User: The target is an ERAP1-like C-terminal domain-containing protein from Arthropoda.

Target sequence: MKRVLEFAMSDEVRSQDTVFVIISVAMTKVGRELAWNFLQENWQVLMERYQGGFLIARLVKSTTENFASEERAQELEAFFKEHPSPGTERTVQQSVETIRLNAEWLARDKDDIRAYLQSVCN

Starting minibinder sequence: NKYPGGPMLQQLMRAARNIVRYLREGRLRDAIREARDIHEAGVRRFAPDLPPPAEDASKKEVAAWMLEALDAFDRKILN

Backbone model:
Amino acid sequence: MKRVLEFAMSDEVRSQDTVFVIISVAMTKVGRELAWNFLQENWQVLMERYQGGFLIARLVKSTTENFASEERAQELEAFFKEHPSPGTERTVQQSVETIRLNAEWLARDKDDIRAYLQSVCN
Amino acid sequence: NKYPGGPMLQQLMRAARNIVRYLREGRLRDAIREARDIHEAGVRRFAPDLPPPAEDASKKEVAAWMLEALDAFDRKILN
């Protein structure tokens, strides 16, 4: 997965396709962690390439919205406070809110729903 | 549309709660409809090998389907 992310940034890949390759890697838990780390490490280049357009906002949203812990929510907040991002501020806020809602679901509701459904299947 | 935009987790959880409620109330046809609606809205995208429950699915079949959809989401999207 790291080699795929490095290839996506190369001159062999069109800049619009770069975003979709990174988003594709972010679809799984392991790929999401790699894609988020890659985004942070290459943030300046990505911002310069896409500068506040739709694609950079889509990249941020799709890379991060499926995280599900308070730790990740705080990590996003801290990173983007240190790296201000014109044109993505609302997207970052929405992703942080989504991550916190995901964490609440895992903490409160998932087990009760699964327990009932399992009892029906037994 | 019954499942407007927003995070897939929120949509899936609303459907799961409704299905549990319908099953507890003995409203099997409503539970089947809910399951088929959330399958079309999103489950087929992250679990392409999981067909929707049949229109004549039993209570056990609907519950098993919902469990598999939740497990697939957990594996592919959350964990």
């Amino acid at each position: 997965m790291k080699r795929v992310l490095e290839f996506a940034m190369s001159d062999e890949v069109r800049s619009q396709d770069t975003v979709f390759v990174i988003i594709s890697v972010a679809m799984t838990k392991v790929g999401r962690e790699l894609a988020w780390n890659f985004l942070q490490e290459n943030w300046q280049v990505l911002m310069e390439r896409y500068q506040g357009g739709f694609l950079i906002a889509r990249l941020v949203k799709s890379t991060t919205e499926n995280f599900a812990s308070e730790e990740r929510a705080q990590e996003l907040e801290a990173f983007f406070k240190e790296h201000p991002s014109p044109g993505t501020e609302r997207t970052v806020q929405q992703s942080v809110e989504t991550i916190r809602l995901n964490a609440e679901w895992l903490a409160r509701d998932k087990d009760d729903i699964r327990a009932y459904l399992q009892s029906v299947c037994n | 549309n019954k499942y407007p935009g927003g995070p897939m987790l929120q949509q899936l959880m609303r459907a799961a709660r409704n299905i549990v409620r319908y099953l507890r109330e003995g409203r099997l046809r409503d539970a089947i409809r809910e399951a088929r609606d959330i399958h079309e809205a999103g489950v087929r995208r992250f679990a392409p090998d999981l067909p929707p429950p049949a229109e004549d699915a039993s209570k056990k079949e609907v519950a098993a389907w919902m469990l598999e959809a939740l497990d697939a989401f957990d594996r592919k999207i959350l964990n």

All structures and binding outcomes here are computational estimates, and none has been measured.

How does mutating the binder's tyrosine 3 to phenylalanine affect binding?

Reply: Binding is predicted to be unaltered. Neither ring makes a lasting contact with the target from this loop position, so removing the hydroxyl probably costs nothing. The starting design remains the parent sequence.

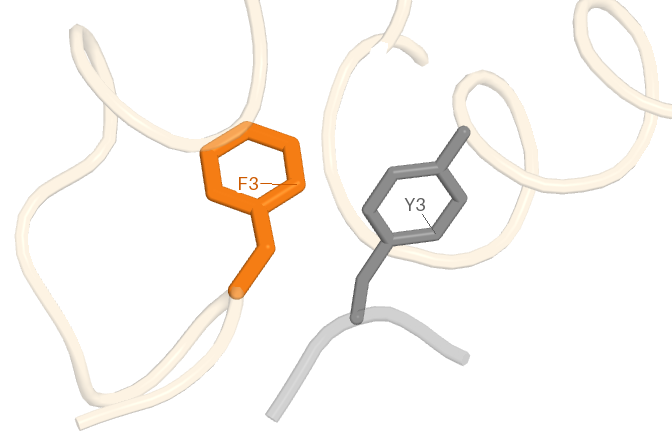
Tyrosine 3 to phenylalanine, with the old binder overlaid on the new pose, the old side chain gray and the new orange; target residues, blue in close-ups, are too distant to appear. Only one of the repeated predictions is pictured each time, with dashes for its possible hydrogen bonds; the text goes by what most predictions agree on, which may be fewer bonds.

User: Is the leucine 9 to phenylalanine variant worth synthesizing for tighter binding?

Reply: Probably not; predicted binding looks unchanged. In helix 1, phenylalanine rests against the target's Asn102 and Trp105 just as leucine does. Binder Lys60 also reaches target Val120, without evident benefit, so Leu9 stays.

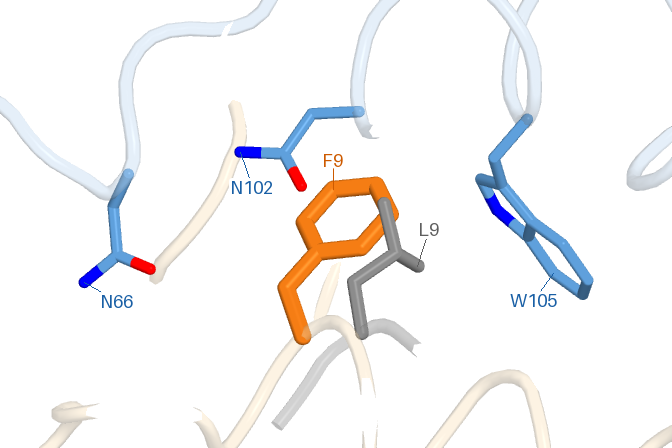
Leucine 9 to phenylalanine, beside target Asn66, Asn102 and Trp105.

User: What happens to affinity with methionine 13 to leucine, arginine 24 to glutamate and alanine 63 to serine together?

Reply: Computed affinity holds steady, and none is adopted. In helix 1, positions 13 and 24 still meet target Trp105 and Tyr116, respectively, while position 63 in helix 3 keeps target Leu117 and Val120. Binder Leu9 trades target Trp105 for Leu106, and binder Lys76 and Asn79 gain backbone hydrogen bonds to target Lys29. The mutations seem tolerated, though their effects could offset one another.

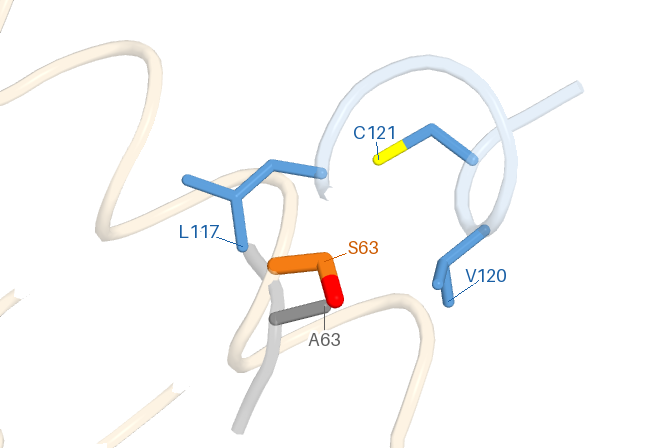
Alanine 63 to serine, with target Leu117, Val120 and Cys121.

User: Rate alanine 63 to histidine as a modification.

Reply: Very harmful, the prediction suggests. Alanine's methyl group sits against target Leu117 and Val120, whereas with histidine the binder cannot be placed reliably. A bulky, polar ring plausibly fits this hydrophobic spot poorly, but there are no dependable contacts to confirm it. Ala63 stays.

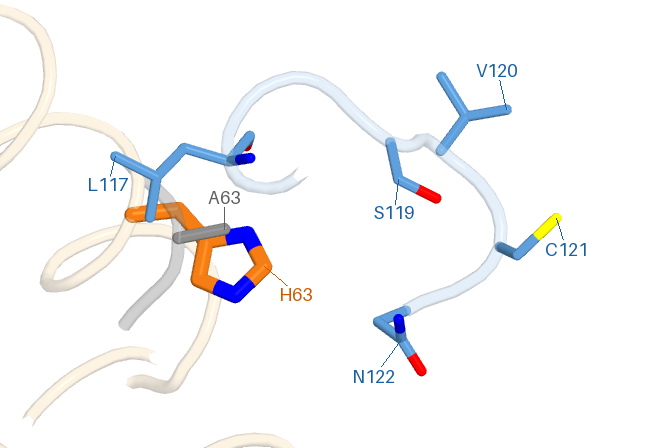
Alanine 63 to histidine, near target Leu117, Val120 and Cys121.

User: Characterise the effect of alanine 16 to glycine.

Reply: Neutral: modelled binding is about the same. Without its methyl group, this helix 1 residue only grazes target Ile113. Binder Arg17 and Val20 now meet that isoleucine and binder Met13 reaches target Lys110, which may compensate. The parent sequence is unchanged.

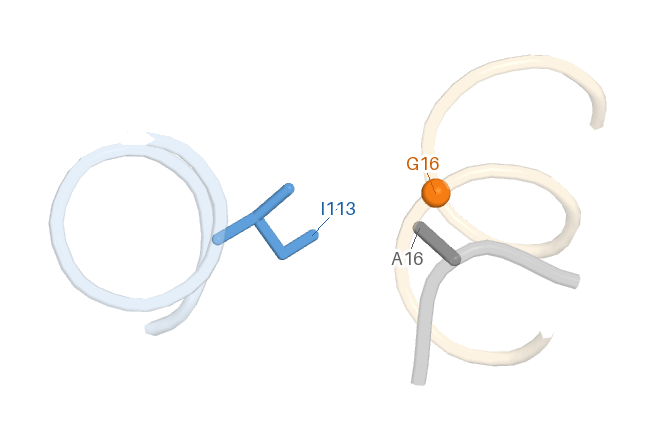
Alanine 16 to glycine, opposite target Ile113.

User: Would arginine 24 to isoleucine be worth making?

Reply: Probably not, as no gain in binding is expected. Either side chain lies against target Tyr116 from helix 1, suggesting that nonpolar contact matters more here than charge. A new contact between binder Pro7 and target Glu65 makes no apparent difference, and Arg24 remains.

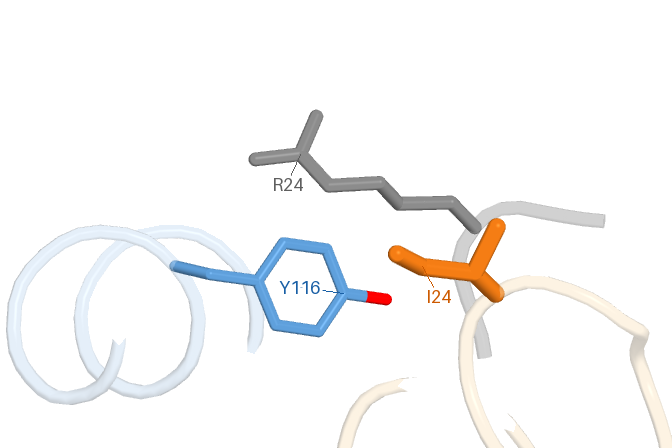
Arginine 24 to isoleucine, next to target Tyr116.

User: What does alanine 64 to tryptophan do to affinity?

Reply: Predicted affinity stays level. Like alanine, the much larger tryptophan merely brushes target Cys121, so this helix 3 position seems to lie at the margin of the interface. The mutation is set aside.

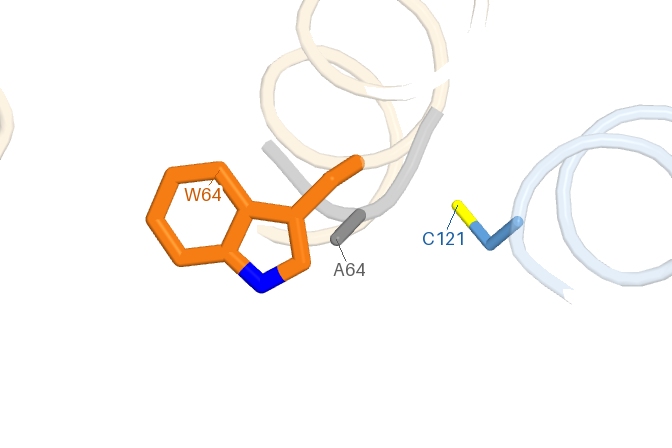
Alanine 64 to tryptophan, with target Cys121.

User: How would you rate isoleucine 77 to valine?

Reply: Most likely neutral, going by the prediction. At the end of helix 3, the shorter branched side chain preserves both the contact with target Asn66 and the backbone hydrogen bond to target Arg32. Binder Pro7 picks up target Glu65, but the parent sequence keeps Ile77.

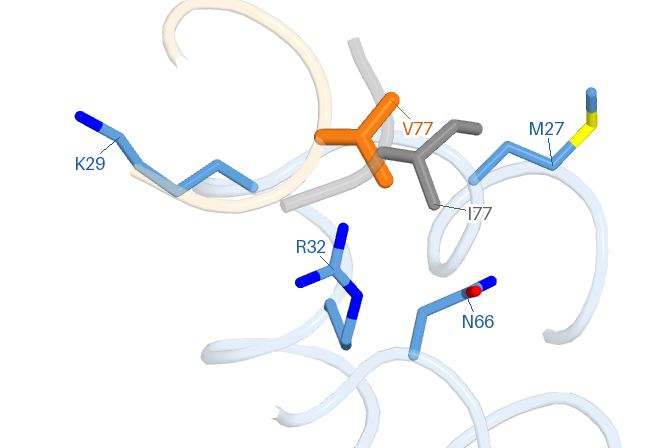
Isoleucine 77 to valine, among target Met27, Lys29, Arg32 and Asn66.

User: What is the effect of arginine 17 to lysine?

Reply: Binding is computed to be much the same. Lysine maintains the salt bridge from helix 1 to target Asp109 and also leans on that residue and target Ile113. Either positive side chain appears to serve, and Arg17 is retained.

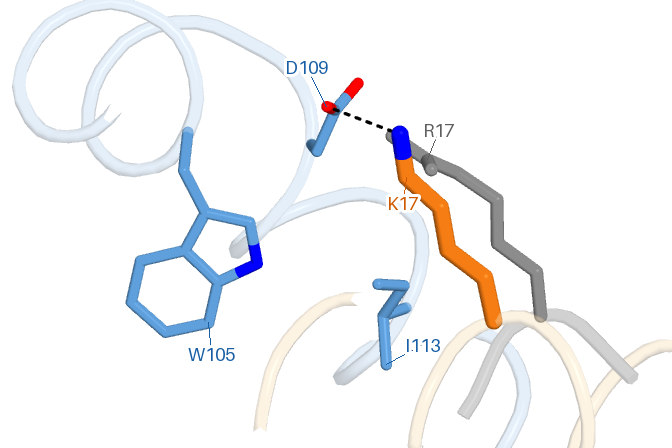
Arginine 17 to lysine, with target Trp105, Asp109 and Ile113.

User: Is isoleucine 77 to leucine worth synthesizing?

Reply: Probably not; modelled binding hardly moves, so Ile77 stays. Leucine keeps the backbone hydrogen bond to target Arg32 but loses the contact with target Asn66, while binder Asn79 gains a backbone hydrogen bond to target Lys29. Together with the valine variant, this suggests that the exact aliphatic shape matters little here.

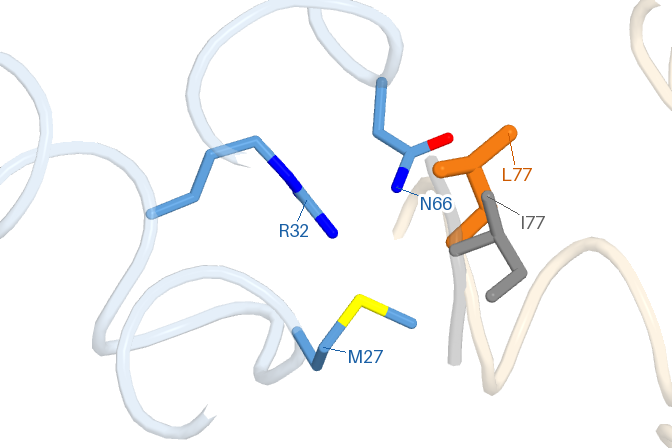
Isoleucine 77 to leucine, near target Met27, Arg32 and Asn66.

User: What happens to affinity when asparagine 79 is changed to lysine?

Reply: It is expected to hold steady. The binder's terminal residue goes from skimming target Lys29 to resting against it, but bringing lysines together offers no charge complementarity, which may be why nothing is gained. Asn79 stays.

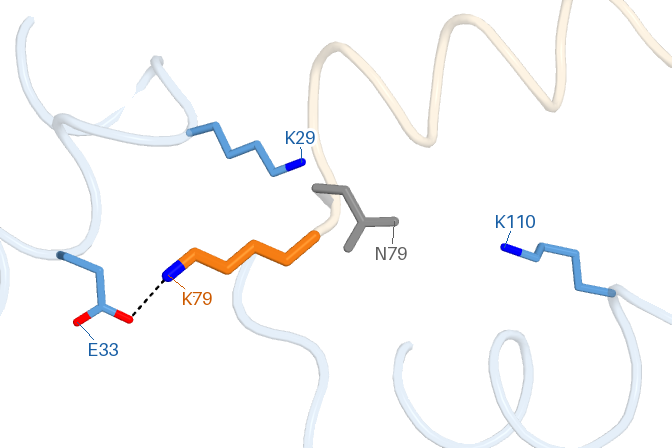
Asparagine 79 to lysine, with target Lys29, Glu33 and Lys110.

User: Rate alanine 63 to tyrosine.

Reply: Harmful, according to the prediction. Tyrosine still touches target Leu117 and Val120, but the binder shifts, and its Val20, Leu23 and Lys59 lose their respective contacts with target Leu117, Tyr116 and Val120. With serine apparently tolerated and both rings unfavourable, the site seems to have room only for a small residue. Ala63 is kept.

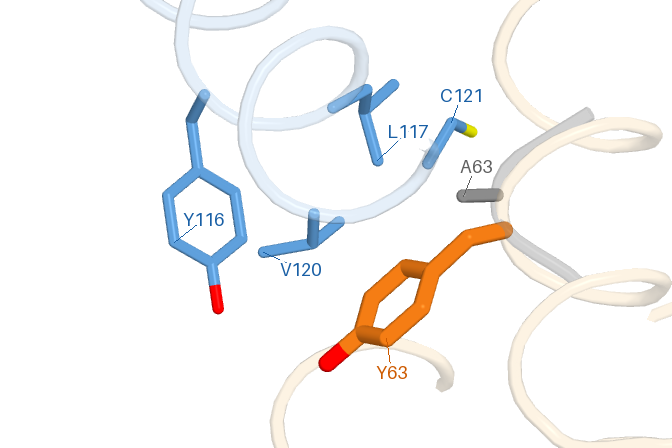
Alanine 63 to tyrosine, beside target Tyr116, Leu117, Val120 and Cys121.

User: Characterise the effect of leucine 9 to valine.

Reply: Favourable: predicted binding improves, and Val9 enters the parent sequence. Valine keeps target Asn102 and exchanges target Trp105 for Leu106. Nearby, binder Met8 gains a backbone hydrogen bond to target Asn66, binder Gln10 hydrogen bonds to target Asn102, and binder Met13 meets target Asp109. The compact side chain may let the start of helix 1 settle in a way that leucine and phenylalanine do not.

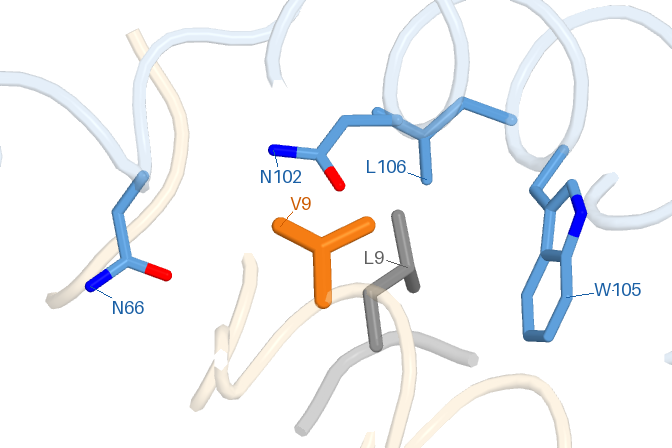
Leucine 9 to valine, among target Asn66, Asn102, Trp105 and Leu106.

User: For tighter binding, should I make glutamine 10 to glycine?

Reply: No, it is predicted to bind worse, so Gln10 stays. From helix 1, glutamine lies against target Leu101 and Trp105 and hydrogen bonds to target Asn102, which glycine scarcely reaches. The contacts that binder Met8, Val9 and Met13 gain in the valine variant also vanish, although binder Leu70 now meets target Trp105. Glutamine probably anchors this stretch, and glycine may also loosen the helix.

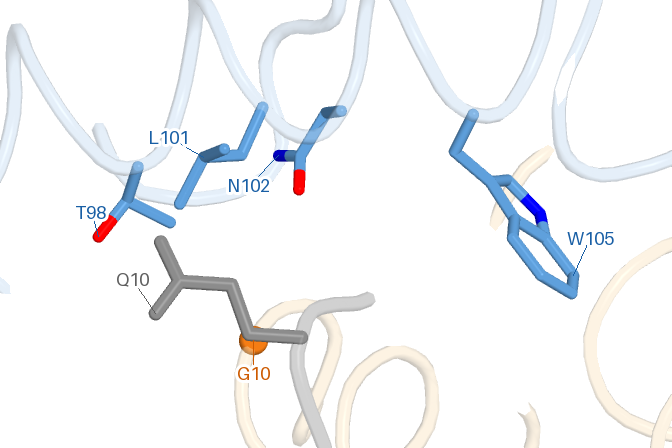
Glutamine 10 to glycine, with target Thr98, Leu101, Asn102 and Trp105.

User: How does affinity respond to combining asparagine 1 to glutamine, lysine 2 to proline and tyrosine 3 to phenylalanine?

Reply: Computed affinity rises, and all three mutations are carried forward. None of the original loop residues holds a stable contact with the target. Now Pro2 sits against target Met27, Gln1 grazes it, and Phe3 remains free. Proline may stiffen the loop while supplying a nonpolar surface, but no variant isolates it, so the gain belongs to the set.

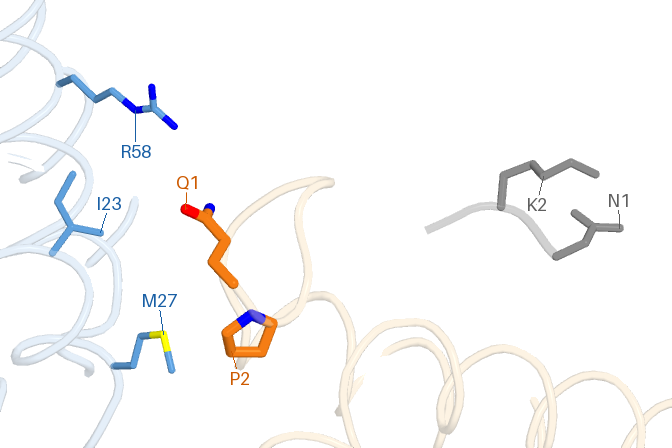
Asparagine 1 to glutamine and lysine 2 to proline, with the old binder overlaid on the new pose, near target Ile23, Met27 and Arg58.

User: How do you rate lysine 76 to aspartate?

Reply: Beneficial, by the prediction, so Asp76 joins the parent sequence. This helix 3 position keeps its main-chain hydrogen bond with the backbone of target Lys29, and binder Asp74 and Arg75 gain backbone hydrogen bonds to the same lysine. Replacing a positive charge with a negative one may ease the approach to this basic part of the target, although Asp76 forms no salt bridge itself.

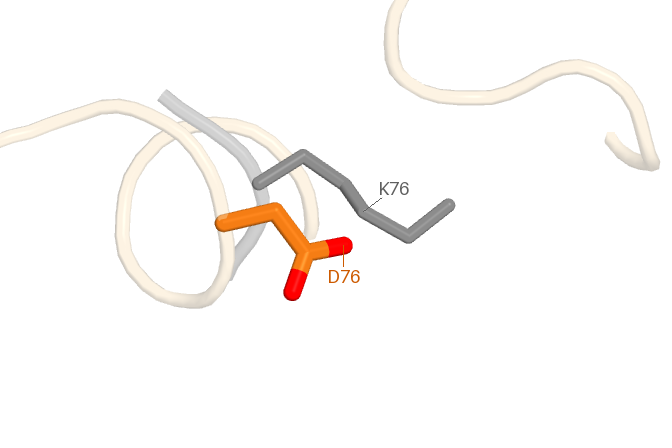
Lysine 76 to aspartate, with no target residue near enough to be shown.

User: Describe the effect of methionine 8 to phenylalanine.

Reply: Strongly unfavourable: modelled binding suffers badly. In helix 1, methionine fits against target Met27 and Asn66 and makes a backbone hydrogen bond to the latter, while phenylalanine has only a glancing contact with Asn66. Farther away, binder Leu70 loses its hold on target Arg114, and binder Asp74 its hydrogen bond to target Lys29. A rigid ring probably cannot follow methionine's flexible path, unsettling both helices. Met8 stays.

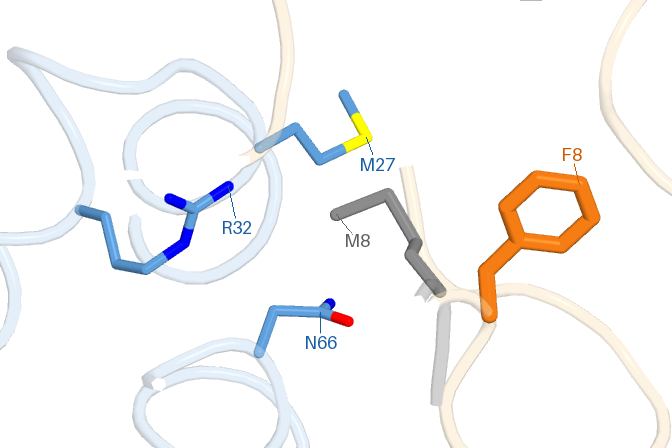
Methionine 8 to phenylalanine, beside target Met27, Arg32 and Asn66.

User: Is the proline 7 to histidine variant worth making?

Reply: No, it is expected to bind far worse. Proline, in the loop before helix 1, rests on target Thr98, whereas histidine only brushes target Glu65, Asn66 and Thr98. Binder Gln10 loses target Leu101 and its hydrogen bond to target Asn102, and binder Arg14 leaves target Trp105. Proline's rigidity may position the start of the helix, and it is retained.

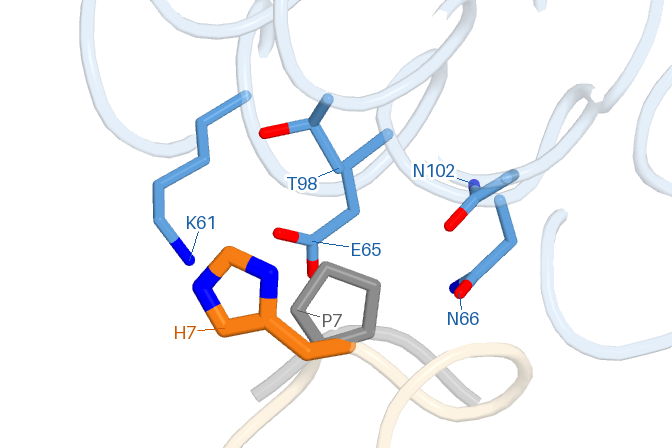
Proline 7 to histidine, with target Lys61, Glu65, Asn66, Thr98 and Asn102.

User: What happens to affinity with arginine 75 to tyrosine?

Reply: Predicted affinity holds steady, so Arg75 remains. This helix 3 position gives up its backbone hydrogen bond to target Lys29 for a faint touch. Binder Pro7 gains target Glu65, and binder Val9 trades target Leu106 for contact and a backbone hydrogen bond with target Asn66. Binder Met8 and Gln10 no longer lean on target Asn66 and Leu101, respectively. The gains and losses may roughly cancel.

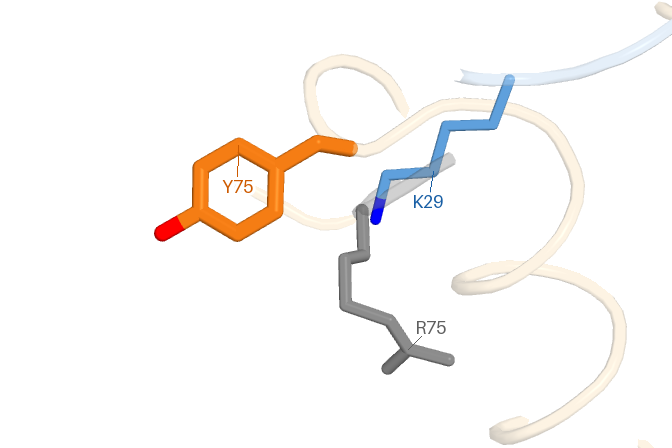
Arginine 75 to tyrosine, next to target Lys29.

User: Which design is best overall, and what does this target want from a binder?

Reply: The best design combines asparagine 1 to glutamine, lysine 2 to proline, tyrosine 3 to phenylalanine, leucine 9 to valine and lysine 76 to aspartate. It is predicted to bind far better than the starting design, with a confidently modelled interface.

Final sequence: QPFPGGPMVQQLMRAARNIVRYLREGRLRDAIREARDIHEAGVRRFAPDLPPPAEDASKKEVAAWMLEALDAFDRDILN

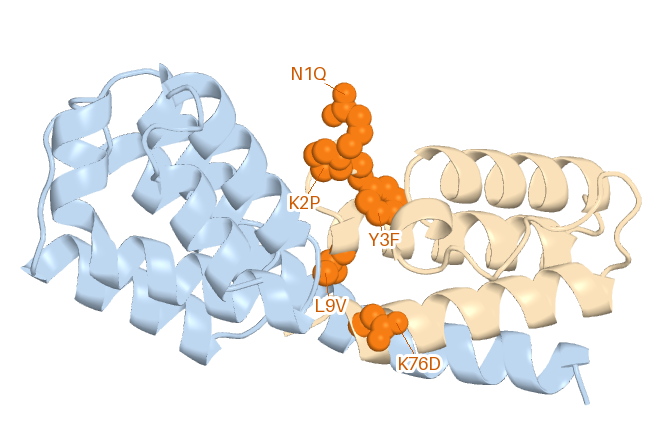
The whole final complex, with the target pale blue, the binder pale orange and side chains that differ from the start as orange spheres.

The predictions favour a precise fit around the start of binder helix 1: rigid Pro7 on target Thr98, flexible Met8 against target Met27 and Asn66, compact Val9 by target Asn102 and Leu106, and Gln10 hydrogen bonding to target Asn102.

Further along, the modelled interface uses nonpolar surfaces, with binder Met13 on target Trp105, and binder Val20, Leu23, Ala63, Met66 and Leu67 covering the patch formed by target Ile113, Tyr116, Leu117 and Val120. Opposite charges border it, pairing binder Arg17, Asp71 and Asp74 with target Asp109, Arg114 and Lys110, respectively. The end of helix 3 holds target Lys29 and Arg32 through backbone hydrogen bonds, with aspartate preferred to lysine at binder position 76. At the binder's other end, Gln1, Pro2 and Phe3 are favoured as a group.

The predictions argue against large rings at binder position 63, phenylalanine at 8, histidine at 7 and glycine at 10. The mutations tried at binder positions 13, 16, 17, 24, 64, 75, 77 and 79 appear tolerated but bring no expected gain in binding.